# A minibinder against MoaE, side chain by side chain

A phenylalanine projects from a loop of molybdenum cofactor biosynthesis protein MoaE, from Candidatus Verstraetearchaeota, and both helices of an 80-residue minibinder gather around it. All the structures and binding changes described here come from computation, not measurement.

Target sequence: MPIGILAKKDDPVSLESLIKMVKDGVRGKNCGSIVTFTGVVRGRTPDGKKVEKLEYEVFEEAARKALNDMSKAISFISGVLDVAICHRYGTFTPGEEVLYIVIATERSEAALETLRLAVNRVKHEIPIWKKEHTAEGSYWVDIS

Starting binder: GVKRYKDDDDDDYFDDDEDDSPKEKRFDRAKVVLLRIFKEIYFKLADKSDELGLDLDEVKKILSKLLKKVIDEVEREIFQ

Folding the sequences together gives this model.
Amino acid sequence: MPIGILAKKDDPVSLESLIKMVKDGVRGKNCGSIVTFTGVVRGRTPDGKKVEKLEYEVFEEAARKALNDMSKAISFISGVLDVAICHRYGTFTPGEEVLYIVIATERSEAALETLRLAVNRVKHEIPIWKKEHTAEGSYWVDIS
Amino acid sequence: GVKRYKDDDDDDYFDDDEDDSPKEKRFDRAKVVLLRIFKEIYFKLADKSDELGLDLDEVKKILSKLLKKVIDEVEREIFQ
């Protein structure tokens, strides 16, 4: 069963637990591939400034619904067997993990294509945004 | 207020989805537009939060509920 999770930094959600959940969910199905994506806080802005910390802010209720709806929608794509998505919010430092995507498919081509789509949809369709804090100041990161 | 910049990692989102029906495609586009509008509302209120005496956590809660309601109404308009 597809799942979308909005989690605080310290909520007990791990990539391993999501992989297990997806493996359990596709047992007895014709699964040929599982792909994962881990979103990590980058150490520098595009113009080279050092990131000291990053804050993810969120419209919580809307984001919970959007993540669940998105996981379901992606799971209906031909060749997709199961989807788990978890996005964290709160305050993070470079190197910390903020996004997990796990997708199980019948064939490897579908896995790679679906993962690209899912990353793009998370960026644009989830009501969550980030502010980067540098020594030169704080900046909202706009995604379009 | 807090400065903004656009992340270079973006590509043209609206060109990626040809499998949906015309109504589903319009609704997906409408949701993205609405999200951007509501984020802009939040950013403008946040910029003036001290002047207006706003609790930004409460503003986010209110905007989250309103966004869901507006999405529901736009869904009804597109799929009626």

That phenylalanine is the target's F59. Binder helix 1 also lies across target E125, P127 and W129, while the binder's N-terminal strand pairs with the target strand carrying W140 and leads into an acidic loop. Each candidate makes one mutation in the current lead, which at first is the starting binder.

## The helices, from target R121 to F59

D28R, in helix 1, is predicted to strengthen binding. The aspartate only grazes target R121, whereas the arginine lies along R121 and E125 and forms a salt bridge with the latter. That pairing probably outweighs the cost of bringing like charges together, and this candidate becomes the current lead.

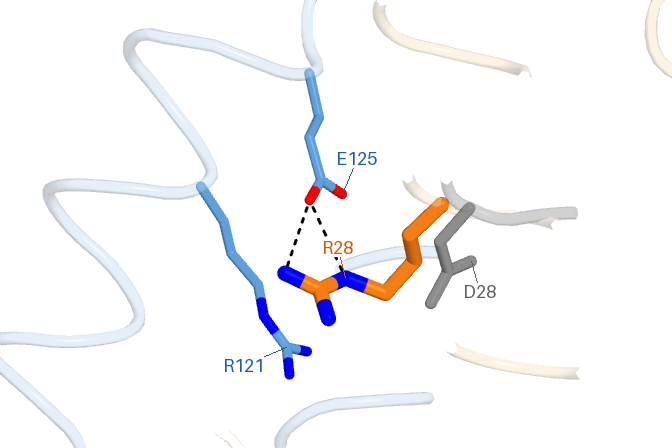
D28R beside target R121 and E125, with the old side chain gray, the new one orange and target residues blue. The close-ups each come from a single predicted structure, whose polar contacts are dashed; the text counts only contacts that most of the models share.

In helix 2, L67M is predicted to weaken binding. Leucine touches target F59, A62 and P127; methionine loses A62, and binder S64 gives up a hydrogen bond to the F59 backbone. The branched leucine may fill this spot better than a flexible, linear chain, and it stays.

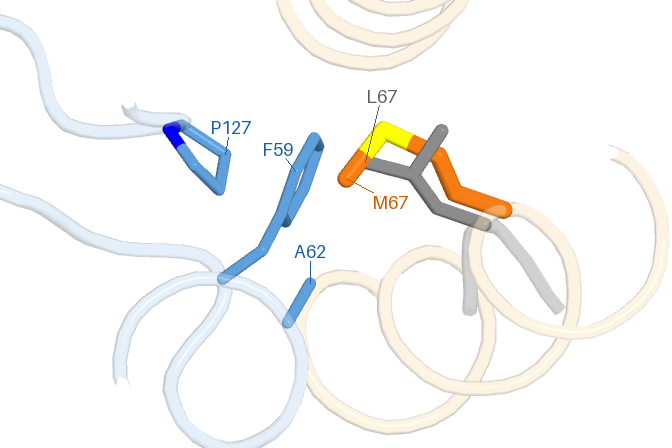
L67M with target F59, A62 and P127.

A turn earlier, S64Y is predicted to weaken binding greatly. Serine hydrogen-bonds to the target backbone from F59 to A62, while tyrosine rests against F59 and A62 without those bonds. Binder F38 and Y42 also lose target F59, and binder R28 loses its salt bridge, suggesting that the bulky ring displaces the helices. Serine is retained.

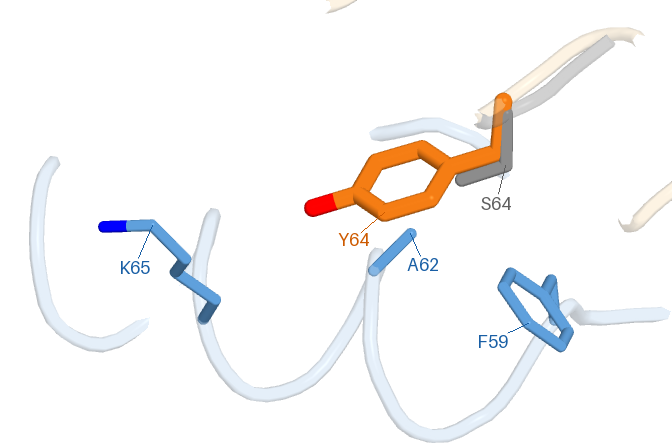
S64Y near target F59, A62 and K65, with the old binder laid onto the new pose.

Y42I, in helix 1, is predicted to weaken binding and is set aside. Isoleucine still meets target F59 and W129, but lacks the tyrosine's contact with W140 and its hydrogen bond to E57. Both reach and the hydroxyl could matter, since this mutation removes them together.

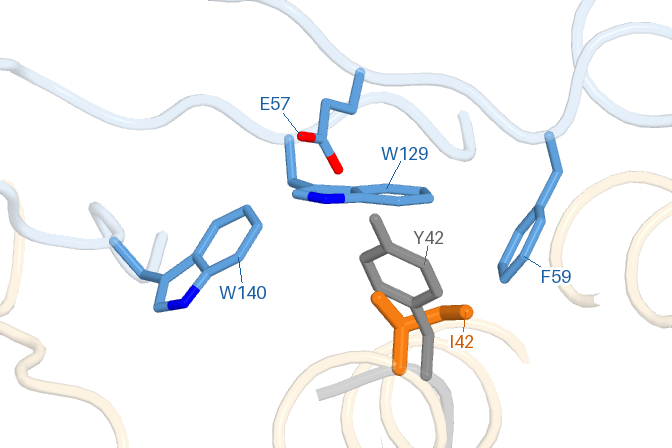
Y42I among target E57, F59, W129 and W140.

On the same helix, L35V is predicted to strengthen binding. Leucine contacts target E125, I126 and P127; valine keeps only P127, while binder V32 now meets target H124. Perhaps the shorter side chain lets the helix settle more comfortably, although the contacts alone do not establish that. V35 joins R28 in the current lead.

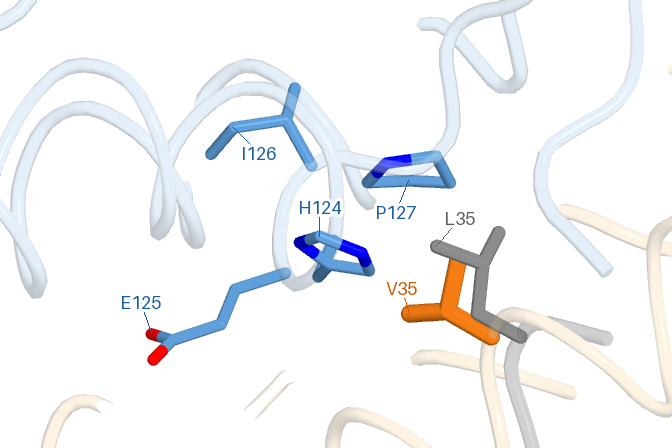
L35V with target H124, E125, I126 and P127.

Back in helix 2, S64Q is predicted to weaken binding, so serine stays. Glutamine preserves the contact with target F59 and the hydrogen bonds to the E61 and A62 backbone, leaving no obvious local explanation. The binder's N-terminal segment loses some packing against target Y139 and W140, so accommodating the longer side chain may shift the binder.

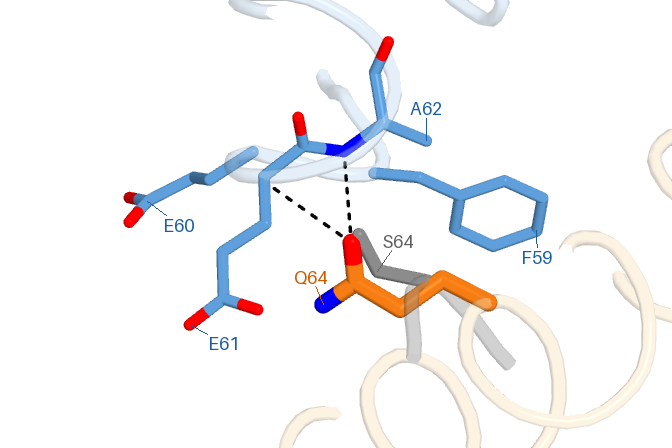
S64Q beside target F59, E60, E61 and A62.

## Around target H124 and E125

Y13F, in the binder's long loop, is predicted to leave binding about the same. Phenylalanine stays against target H124 but loses the tyrosine's contact with R121 and hydrogen bond to E125. The hydroxyl seems to contribute little overall, and the current lead is unchanged.

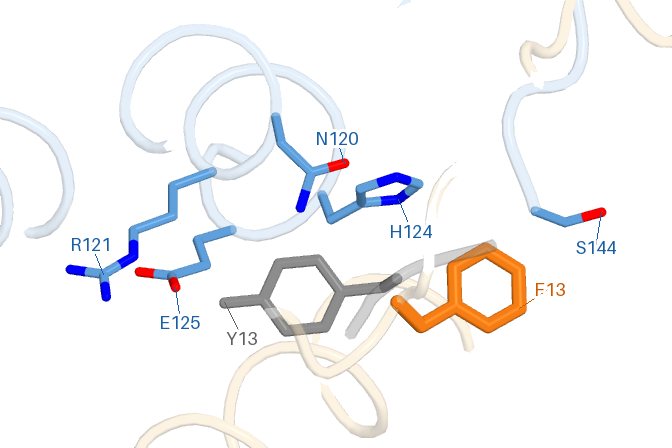
Y13F with target N120, R121, H124 and E125.

R28D, which restores the starting residue in helix 1, is predicted to weaken binding. Aspartate now forms a salt bridge with target R121, but it forfeits the bridge to E125 and puts a negative charge near that glutamate. Binder Y42 also loses its hydrogen bond to target E57. This mixed-charge patch appears better served by the long arginine, which is kept.

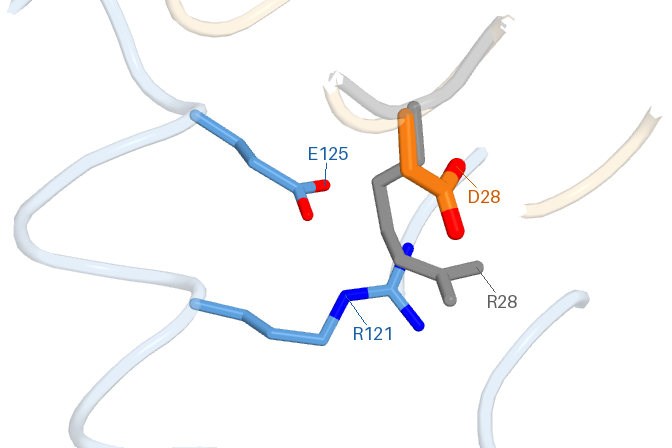
R28D beside target R121 and E125.

## The target's strands and the F59 loop

K60Y, in helix 2, is predicted to weaken binding substantially. Lysine lies against target F59 and W129, and tyrosine keeps both while adding E57, so lost local packing is not the explanation. Removing a positive charge near E57 or introducing a rigid ring may be responsible; farther off, binder D15 loses its salt bridge to target R116. Lysine remains.

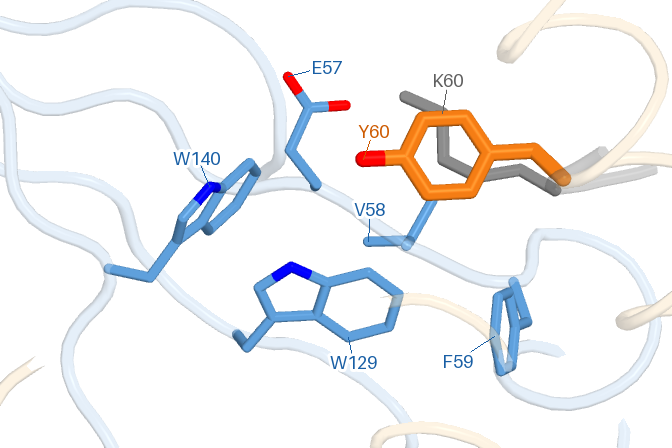
K60Y with target E57, F59 and W129.

Just past the binder's strand, D7E is predicted to make little difference to binding and is not adopted. Either acid forms salt bridges with target R42 and K130, touches V141 and pairs with the D142 backbone. Glutamate also approaches the like-charged target E132, apparently at little net cost.

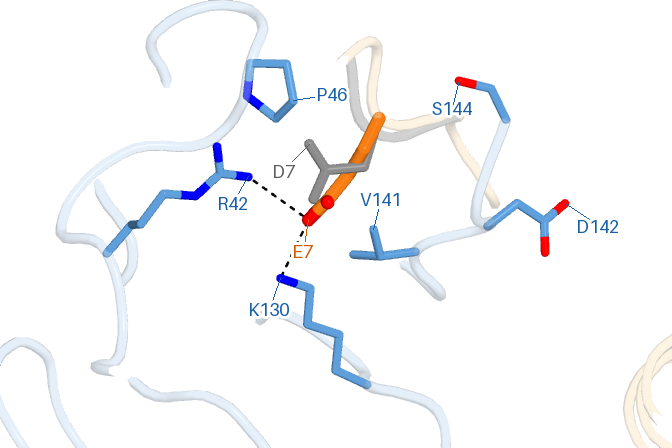
D7E among target R42, K130, V141 and D142.

S64R, in helix 2, is predicted to weaken binding sharply and is dropped. Serine fits against target F59 and bonds to the E61 and A62 backbone, but the arginine candidate cannot be placed reliably. Crowding is plausible, though there are no trustworthy new contacts to confirm it.

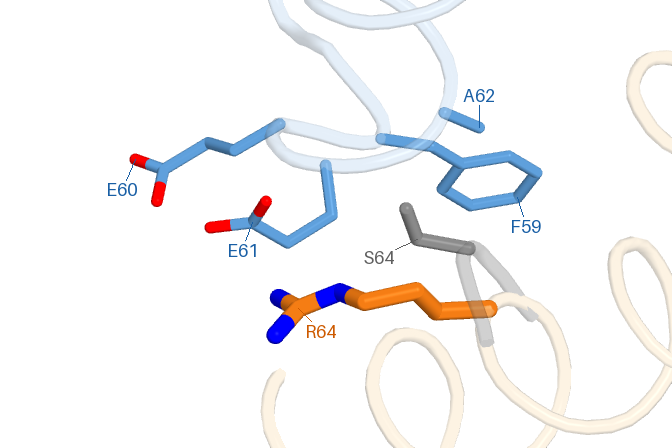
S64R with target F59, E60, E61 and A62.

At the same position, S64K is also predicted to weaken binding severely, and again the binder's placement is too uncertain to interpret. Serine stays. Aromatic, neutral polar and basic replacements all fare worse, which points more to their shared bulk against the target backbone than to charge.

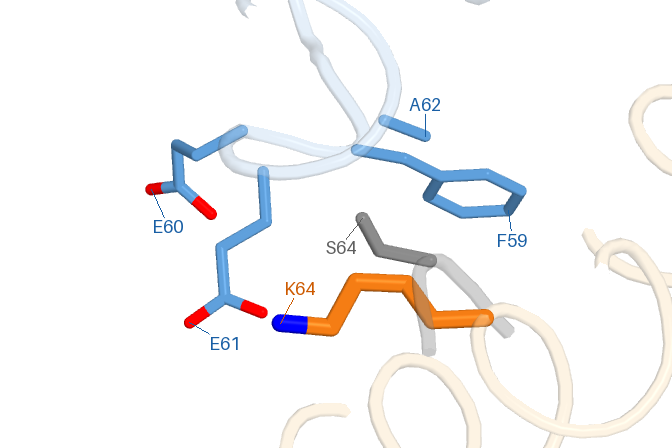
S64K near target F59, E60, E61 and A62.

## The binder's acidic loop and the edge at target E61

D15Y, in the loop, is predicted to leave binding essentially unchanged. Aspartate forms a salt bridge with target R116 and touches L117; tyrosine instead lies against R116, L117 and N120. Added packing may roughly repay the lost charge pair, and the current lead keeps D15.

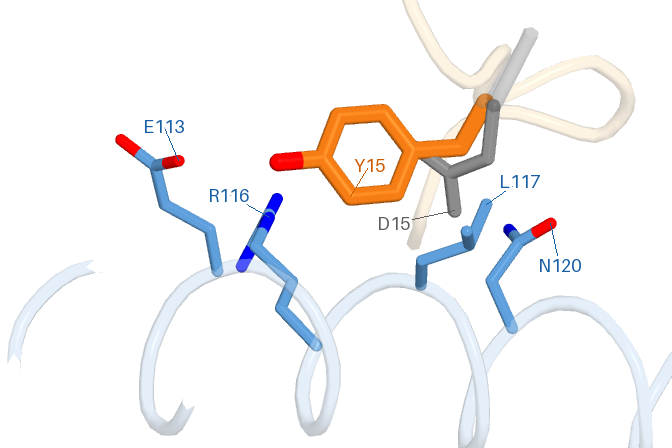
D15Y with target R116, L117 and N120.

Earlier in the loop, D11S is predicted to have little effect on binding. The aspartate's backbone hydrogen-bonds to target H124, while serine makes no persistent contact. That bond looks dispensable, but the mutation offers no gain and is not kept.

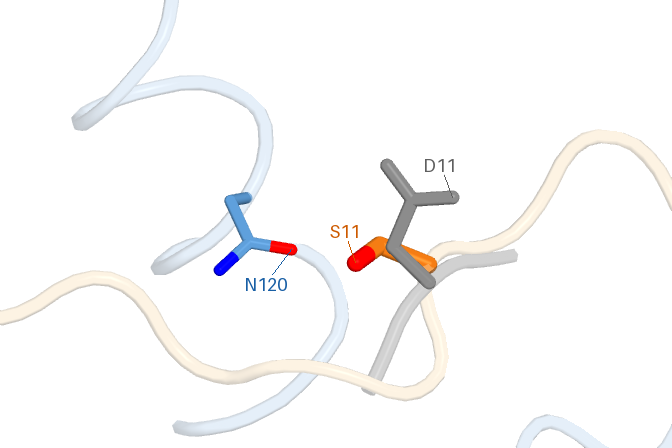
D11S near target N120.

With D9N, predicted binding likewise holds steady. The neutral amide loses the aspartate's salt bridge and backbone hydrogen bond to target K123 and finds no lasting partner. Charge pairs on loops often compete with water, which could explain the indifference. Aspartate stays.

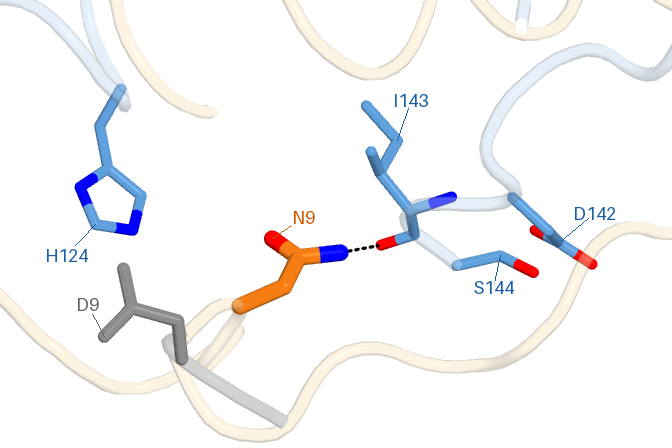
D9N near target H124, D142, I143 and S144, with the old binder superimposed on the new pose.

Next door, D8P is predicted to strengthen binding. Both residues touch target P46, so the contact changes lie elsewhere. Binder Y13 gains a backbone hydrogen bond to target H124, and binder F14 settles against target R116 and L117. Meanwhile binder D7, D15 and L67 lose their links to target D142, R116 and F59, respectively. Proline restricts the backbone and may favor a better-fitting loop shape. It enters the current lead.

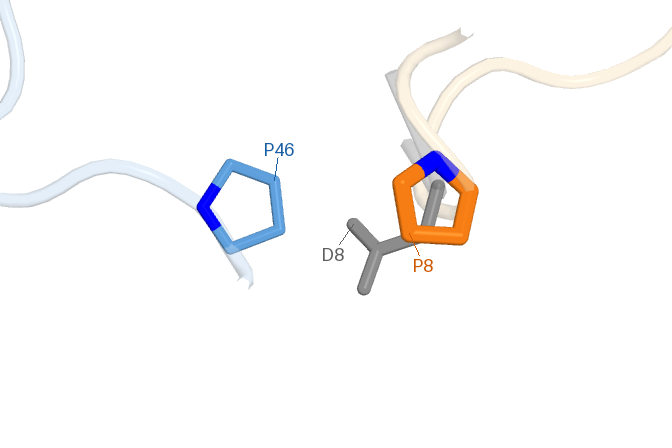
D8P beside target P46.

In helix 2, K65I is predicted to leave binding much as it is. The binder's lysine touches target E61, whereas isoleucine has no stable contact. Binder S64 gains hydrogen bonds to target E60 and E61, which may compensate, or the position may simply be peripheral. The mutation is not carried forward.

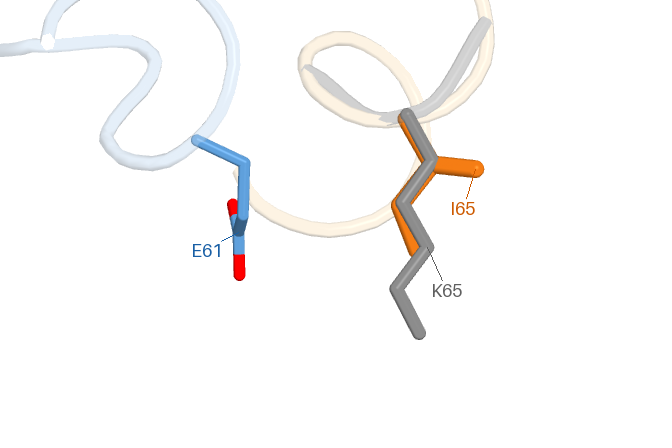
K65I beside target E61.

## The whole interface

The best design carries D8P, D28R and L35V. It is predicted to bind far more strongly than the start, and its interface is modelled with confidence.

Final binder: GVKRYKDPDDDDYFDDDEDDSPKEKRFRRAKVVLVRIFKEIYFKLADKSDELGLDLDEVKKILSKLLKKVIDEVEREIFQ

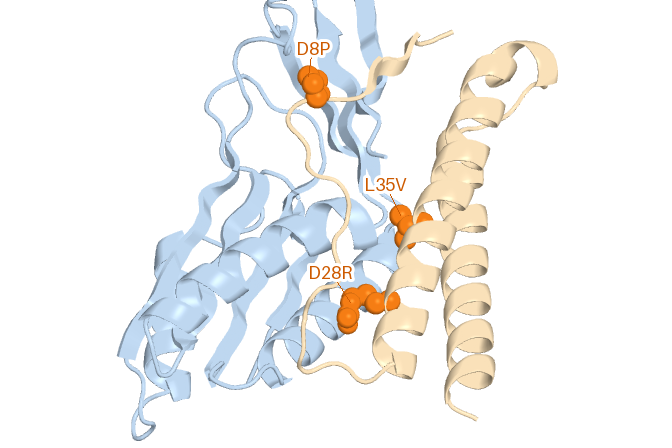
The final complex, with the target pale blue, the binder pale orange and side chains that differ from the start as orange spheres.

The predictions favor a binder that covers target F59, W129 and W140 with nonpolar surface. Binder Y42 and K60 do this while offering polar ends to target E57, and leucine is preferred to methionine at binder position 67. Binder F38, F43, L63 and the strand from K3 to Y5 also supply contacts, though no candidate tests them.

Along helix 1, the predictions favor arginine at 28 to reach target E125 and a compact valine at 35 against target P127. In the binder's loop they favor proline at 8 and tolerate the substitutions tried at 7, 9, 11, 13 and 15. The choices to avoid are aspartate at 28, isoleucine at 42, tyrosine at 60 and, most consistently, a large side chain at 64, where a small serine can sit beside target F59 and hydrogen-bond to the backbone just beyond it.